The target is a Roadblock/LAMTOR2 domain-containing protein from unclassified Acidobacteriota, possibly just one domain of it.

Target sequence: MRSVLQEVLDRIPGSLGAAVVGLDGIPVEKVSARPGFSIDLASAEAIGVIKRAVASMRDRPAGDLEELSITGKSGLTVLRALGSDYYLCVVVGPDGIPGRARYEAWRAGLQLQEAIG

Starting minibinder: NDDDDNELRVDLIFASPSDGPVRLLLRPTDPDITSLSVNARDSGDPNVAAETVTDVEPGALYLIEVVMRGDDFTIRIRRLES

Co-folded model of the target and the binder:
């Protein structure tokens, strides 16, 4: 699992970190590209947004959110579903390429989903 | 290029449509952000629904609602008081 996350960072120029996180915002696996970057804080903030979305969707059947991304001048955060309870979180800095990040998150998601079962 | 740098962009991709709204709460804190755009699509459909709000107030809380009706999305973006 960690090797897949490290590969994501290696394949995305400007990436800052990646994690597999649950809805409680606690990473089950994580890697950081730099010692000064907290993937823990970044993933917890991202889960706060998606946690409210998932709760709303549970009250209404059908329609699974597959991916959420937030792009701004400071960079990009991608959340990609790994089943119903886990997410791949990828954080990329301001110099990153959003399309590349989303593509690599998709590829890694296939591998990680297999590992989780 | 200032407009691109001042946009907070949210993209949502759904595995399947639903009848009920998906709700997100977002609080933009970067003082340079002036617009919020939301883009939604079904993963099996290249068509993108989009909505944009300008004059974003930094620190305000925004409610994003996405409603899927058959083949189409409706997006609402509202600033909440608090």
């Amino acid at each position: 699992m960690r090797s897949v996350l490290q590969e994501v960072l290696d394949r995305i120029p400007g990436s800052l970190g990646a994690a597999v996180v649950g809805l409680d915002g606690i990473p089950v696996e994580k890697v950081s590209a730099r010692p000064g970057f907290s993937i823990d804080l970044a993933s917890a903030e991202a889960i706060g947004v998606i946690k409210r979305a998932v709760a709303s969707m549970r009250d209404r059947p059908a329609g699974d959110l597959e991916e959420l991304s937030i792009t701004g001048k400071s960079g990009l955060t991608v959340l990609r579903a790994l089943g119903s309870d886990y997410y791949l979180c990828v954080v990329v800095g301001p110099d990153g390429i959003p399309g590349r990040a989303r593509y690599e998150a998709w590829r890694a998601g296939l591998q990680l989903q297999e590992a989780i079962g | 290029n200032d407009d691109d740098d001042n946009e907070l962009r949210v993209d949502l991709i759904f595995a399947s449509p639903s009848d009920g709204p998906v709700r997100l709460l977002l609080r933009p804190t970067d003082p340079d952000i002036t617009s919020l755009s939301v883009n939604a699509r079904d993963s099996g459909d290249p068509n993108v629904a989009a909505e944009t709000v300008t004059d974003v107030e930094p620190g305000a809380l925004y409610l994003i609602e996405v409603v899927m009706r058959g083949d189409d999305f409706t997006i609402r973006i509202r600033r909440l008081e608090s």

All structures and effects on binding described here come from computer modelling, not from measurement.

The first mutant carries Pro21Val, Arg23Glu and Ser43Arg, and its predicted affinity is higher. In the binder's second strand, position 21 loses contact with the target's Arg60, while position 23 trades packing on Ser56 for packing and a salt bridge with Arg52. In a binder loop, Arg43 pairs with the target's Glu66, despite lying near Arg80. The binder's Leu24 also gains the target's Ile50 and Leu68. Complementary charges and fuller packing may both help, though no change is tested alone. This becomes the working design.

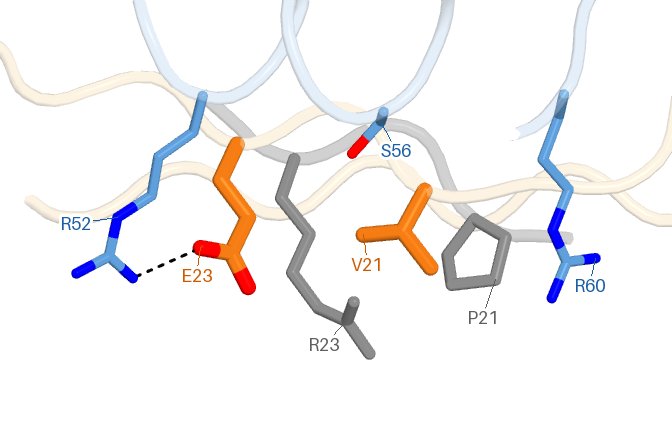
Arg23Glu and Pro21Val near the target's Arg52, Ser56 and Arg60, with old side chains gray, new ones orange and target residues blue. Throughout, dashed lines are the polar contacts of just the one model drawn; the discussion ignores those that don't recur across predictions.

With Val21Glu, Arg27Val and Asp32Gly, predicted affinity is about the same. Glu21 gains a salt bridge to the target's Arg60, loop residue 32 loses one to Lys73, and position 27 has no steady contact either way. Gain and loss may cancel, or neither may matter much. The working design stays.

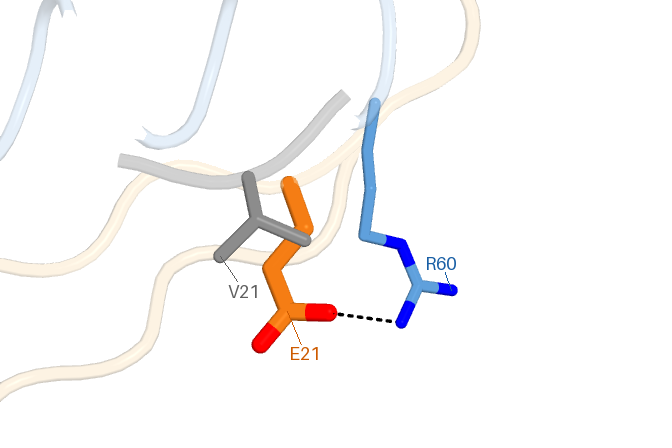
Val21Glu beside the target's Arg60.

Arg9Tyr, Glu23Lys and Leu24Arg give what is expected to be a far weaker binder. The model cannot place it reliably, so its contacts are unknown. Lys23 would plausibly repel the target's Arg52, and Arg24 would bring charge into the hydrophobic patch of Val49, Ile50 and Leu68.

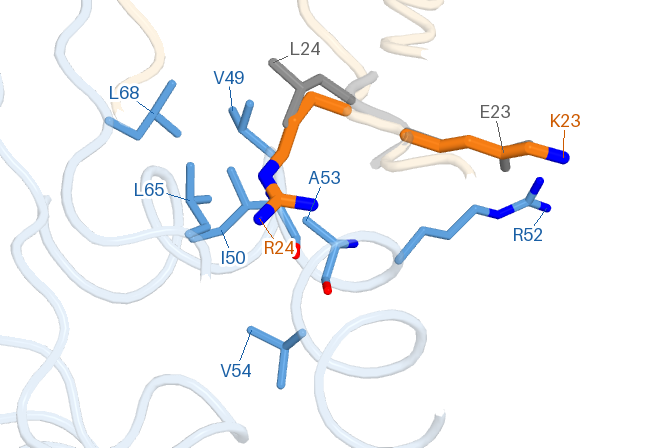
Glu23Lys and Leu24Arg overlaid on the earlier pose, near target residues including Val49, Ile50, Arg52 and Leu68.

Next come Arg9Leu, Ile13Tyr and Asp30Trp, for which predicted affinity is much lower. In the binder's first strand, position 9 keeps its backbone hydrogen bond to the target's Thr71, and position 13 its bonds to Glu66 and Glu67. Tyr13 adds packing on the target's Arg102, and loop residue Trp30 on Gly72. These contacts do not explain the drop.

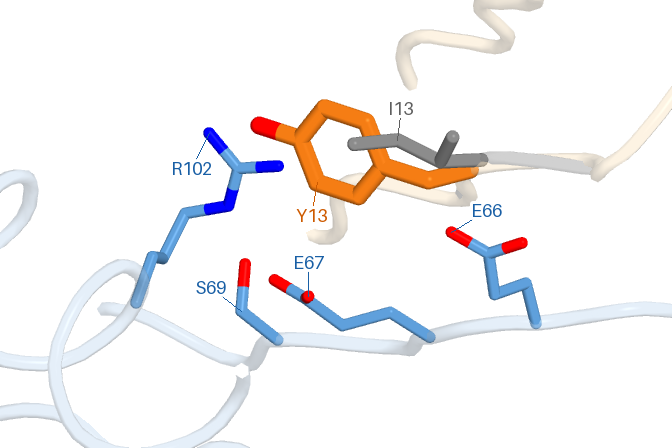
Ile13Tyr with the target's Glu66, Glu67, Ser69 and Arg102.

The mutant with Glu7Gln, Ala15Pro and Asp30Ser is expected to be a much weaker binder. Ala15, just beyond the first strand, makes a backbone hydrogen bond to the target's Asp64, and Pro15 loses it. Proline has no amide hydrogen to donate and restricts the backbone, making it the likeliest cause. Positions 7 and 30 had only marginal contacts to lose.

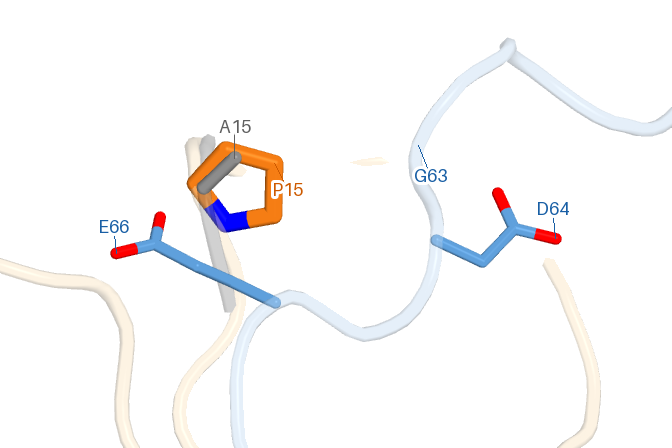
Ala15Pro beside the target's Gly63, Asp64 and Glu66.

Combining Asp5Glu, Leu8Tyr and Leu12Ile lowers predicted affinity sharply. Position 5 loses only a glancing contact with the target's Lys73. In the first strand, Tyr8 still rests on the target's Ile70, but Ile12 holds only Leu68, where leucine also reached Leu65. Isoleucine branches closer to the backbone and may fit this surface less well.

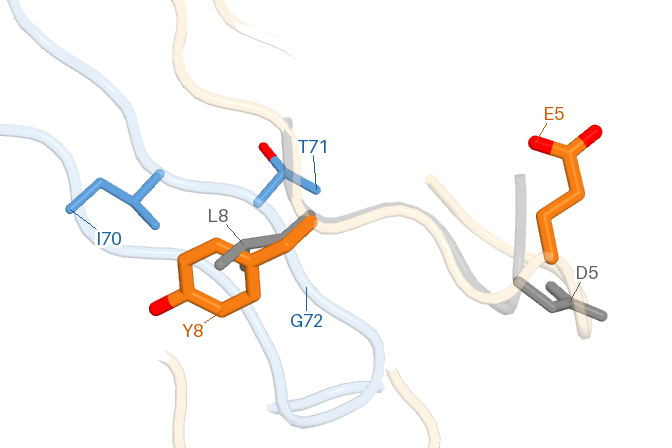
Leu8Tyr and Asp5Glu near the target's Ile70, Thr71 and Gly72.

For Glu23Arg, Arg43Ala and Ser82Asn, predicted affinity is far lower. The salt bridges to the target's Arg52 and Glu66 both disappear, and the binder's Leu24 lets go of Ile50 and Leu68. Residue 82 remains off the interface. Much of what the first mutant gained is undone, suggesting that those interactions matter collectively.

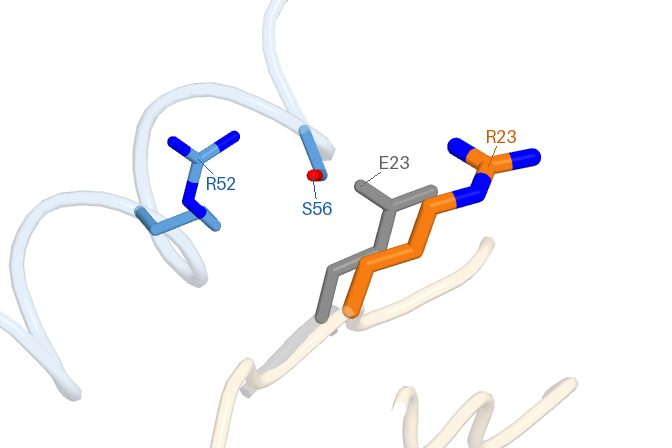
Glu23Arg with the target's Arg52 and Ser56.

A much weaker binder is expected from Ala15Leu, Leu25Val and Asp30Glu. Leu15 keeps the backbone bond to the target's Asp64, and Glu30 gains hydrogen bonds to Ser74. However, the pose shifts, and Val25 packs on the target's Arg52 instead of bonding to the Val49 backbone. Losing that anchor for the second strand may outweigh the new loop contacts.

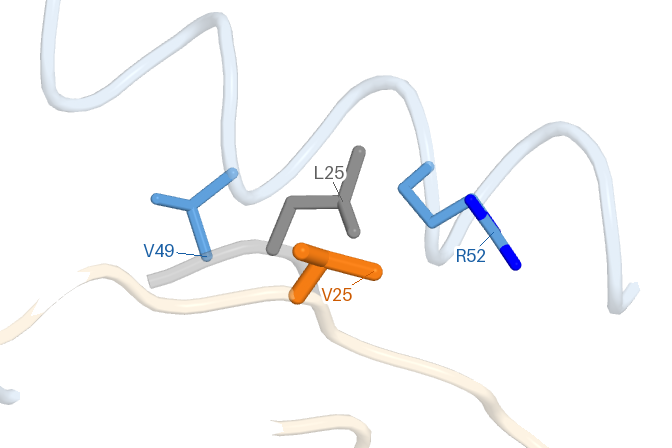
Leu25Val near the target's Val49 and Arg52.

Val22Leu, Glu23Ile and Asp32Glu leave predicted affinity essentially unchanged. Position 22 exchanges packing on the target's Ala53 for a light touch on Leu65. Ile23 gives up the salt bridge to Arg52, while Glu32 keeps the one to Lys73 and adds packing there. The Arg52 bridge therefore seems dispensable, at least in this combination. The working design is retained.

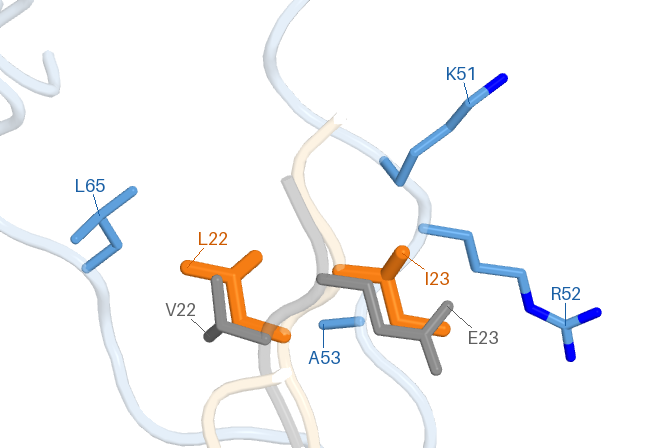
Glu23Ile and Val22Leu with the target's Lys51, Arg52, Ala53 and Leu65.

With Phe14Tyr, Glu23Thr and Leu24Ile, predicted affinity is much lower, and no dependable pose emerges. Phe14 had packed on the target's Asp64 and Leu65, Glu23 on Arg52, and Leu24 in the hydrophobic patch. Since Glu23 has just proved replaceable, the added hydroxyl at 14 or the altered branching at 24 is the more likely problem.

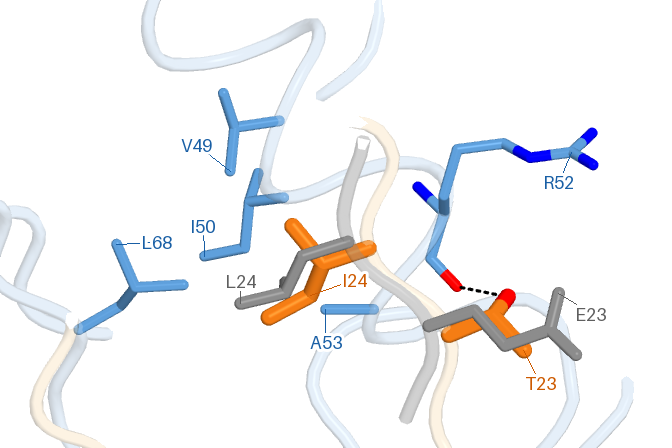
Glu23Thr and Leu24Ile near the target's Val49, Ile50, Arg52, Ala53 and Leu68.

The mutant carrying Val10Gln, Val21Thr and Leu24Val is expected to be a far weaker binder. It docks differently, with Gln10 on the target's Met57, Thr21 bonded to the Thr71 backbone, and Val24 on Leu65 and Leu68, away from Val49 and Ile50. A polar residue in the first strand and a shorter one in the second may undermine the original fit.

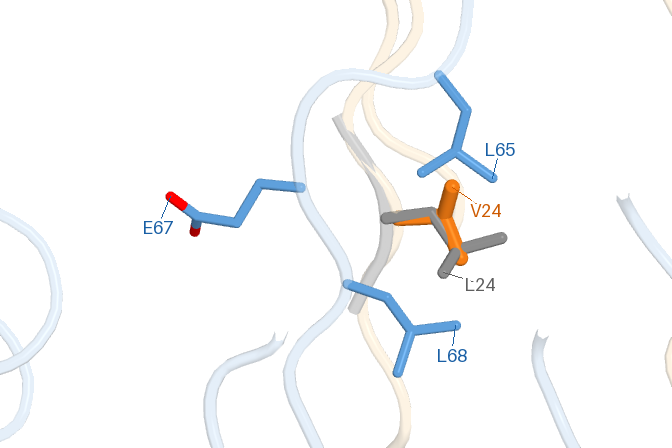
Leu24Val near the target's Leu65, Glu67 and Leu68, with the old binder overlaid on the new pose.

Predicted affinity falls steeply with Arg9Glu, Leu12Gln and Leu25Ala. This binder also adopts another pose. Position 9 leaves the target's Thr71 for Ser56, and Ala25 bonds to the backbone of Glu66 and Glu67, previously partners of the first strand. Gln12 no longer packs on the target's Leu65 and Leu68, a nonpolar surface that probably suits its amide poorly.

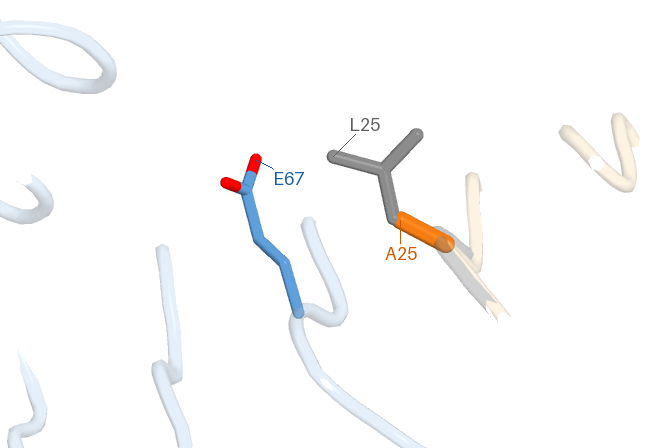
Leu25Ala beside the target's Glu67, with the old binder overlaid on the new pose.

Arg9Glu, Asp19Asn and Leu24Met together give a lower predicted affinity. Glu9 keeps the backbone bond to the target's Thr71, and position 19 has no steady contact before or after. Met24 retains the target's Val49 but loses Ile50 and Leu68. Being hydrophobic may not be enough here without leucine's shape, although the charge reversal at 9 could also contribute.

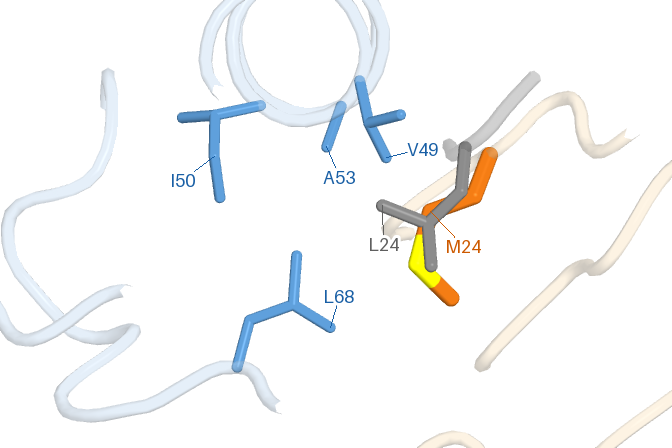
Leu24Met among the target's Val49, Ile50, Ala53 and Leu68.

Asp5Pro, Leu25Ala and Leu26Ile yield what is expected to be a stronger binder. Pro5, like the aspartate, only grazes the target's Lys73. Ala25 keeps the backbone bond to Val49 and adds packing on Lys51, while Ile26 packs on Val49, which leucine scarcely reached. The second strand may now sit closer to the target. Leu25Ala also appeared in a much poorer mutant, so its companions evidently matter. This becomes the working design.

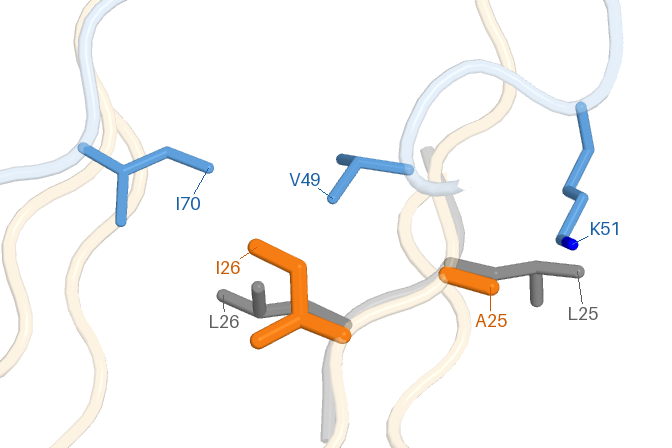
Leu25Ala and Leu26Ile with the target's Val49, Lys51 and Ile70.

For Val22Ser, Ala50Ser and Ser82Gln, predicted affinity is far lower, and the model finds no trustworthy placement. Of the replaced residues, only Val22 had a steady contact, on the target's Ala53. A small polar serine may weaken that packing or the strand itself.

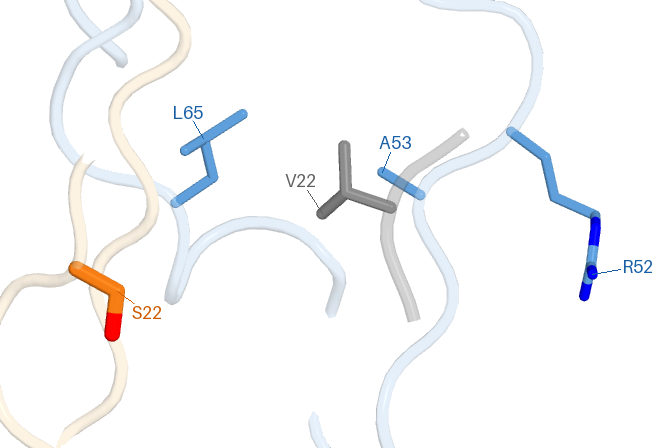
Val22Ser overlaid on the earlier pose, near the target's Arg52, Ala53 and Leu65.

The mutant with Asp3Ile, Asp32Glu and Met68Gln is expected to be a weaker binder. Ile3 finds new packing on the target's Thr71 and Pro98, Glu32 keeps the Lys73 salt bridge, and position 68 stays off the interface. The pose shifts, however, breaking backbone bonds from the binder's Asp19, Val21 and Glu23 to the target's Ser56, Val54 and Lys51. The peripheral gains apparently cannot repay that lost strand pairing.

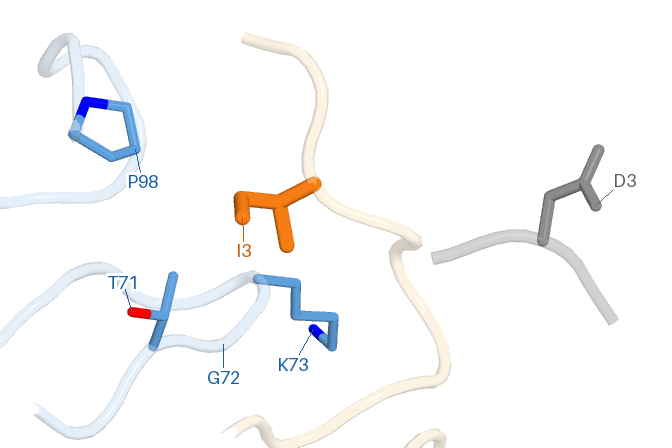
Asp3Ile near the target's Thr71, Gly72, Lys73 and Pro98, with the old binder overlaid on the new pose.

Val22Ser, now with Ala49Thr and Leu63Glu, gives a much lower predicted affinity and no reliable pose. Binder positions 49 and 63 had no steady target contact, though Glu63 could disturb the fold. The same result with different companions casts more suspicion on Ser22 and the loss of valine against the target's Ala53.

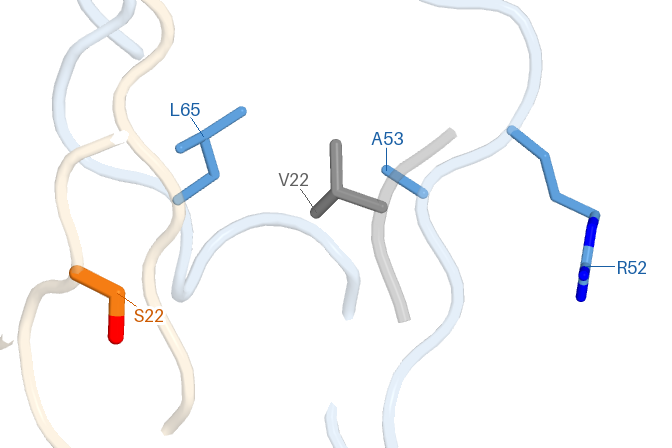
Val22Ser superimposed on the earlier pose, beside the target's Arg52, Ala53 and Leu65.

The best design is thus the working design, carrying Asp5Pro, Pro21Val, Arg23Glu, Leu25Ala, Leu26Ile and Ser43Arg. Its predicted affinity is far higher than that of the start, and its interface is modelled with confidence.

Final sequence: NDDDPNELRVDLIFASPSDGVVELAIRPTDPDITSLSVNARDRGDPNVAAETVTDVEPGALYLIEVVMRGDDFTIRIRRLES

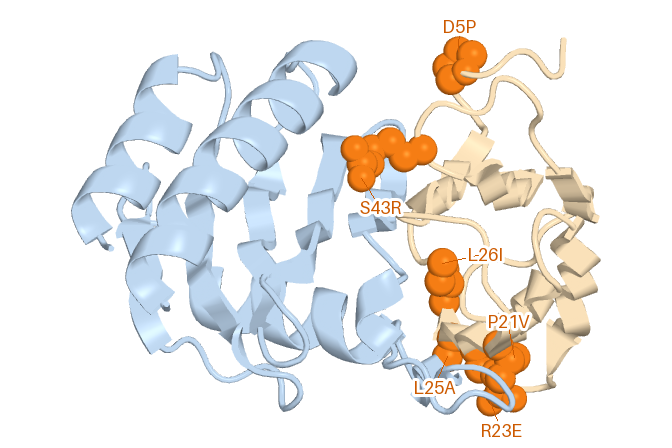
The final complex, with the target pale blue, the binder pale orange and side chains that differ from the start as orange spheres.

The predictions favor a binder that pairs backbone to backbone along two stretches of this target. Binder residues 9 to 15 follow the target from Thr71 to Asp64, and residues 19 to 25 follow it from Ser56 to Val49. Nonpolar side chains accompany this pairing, with the binder's Leu8 on the target's Ile70, Leu12 on Leu65 and Leu68, Phe14 on Leu65, Val22 on Ala53, Leu24 on Val49, Ile50 and Leu68, and Ile26 on Val49. Alanine suits binder positions 15 and 25.

Complementary charges appear to play a supporting part, with the binder's Asp11, Glu23, Asp32 and Arg43 facing the target's Arg102, Arg52, Lys73 and Glu66. Because changes came in groups, individual effects remain inferences. With that caution, the predictions argue against proline at binder position 15, polar residues at 12 or 22, positive charge at 23, and replacing Leu24. Every mutant altering the binder's Arg9 or Asp30 also fares worse, for reasons the contacts leave unclear. Above all, the predictions disfavor trading strand pairing for new contacts at the edges.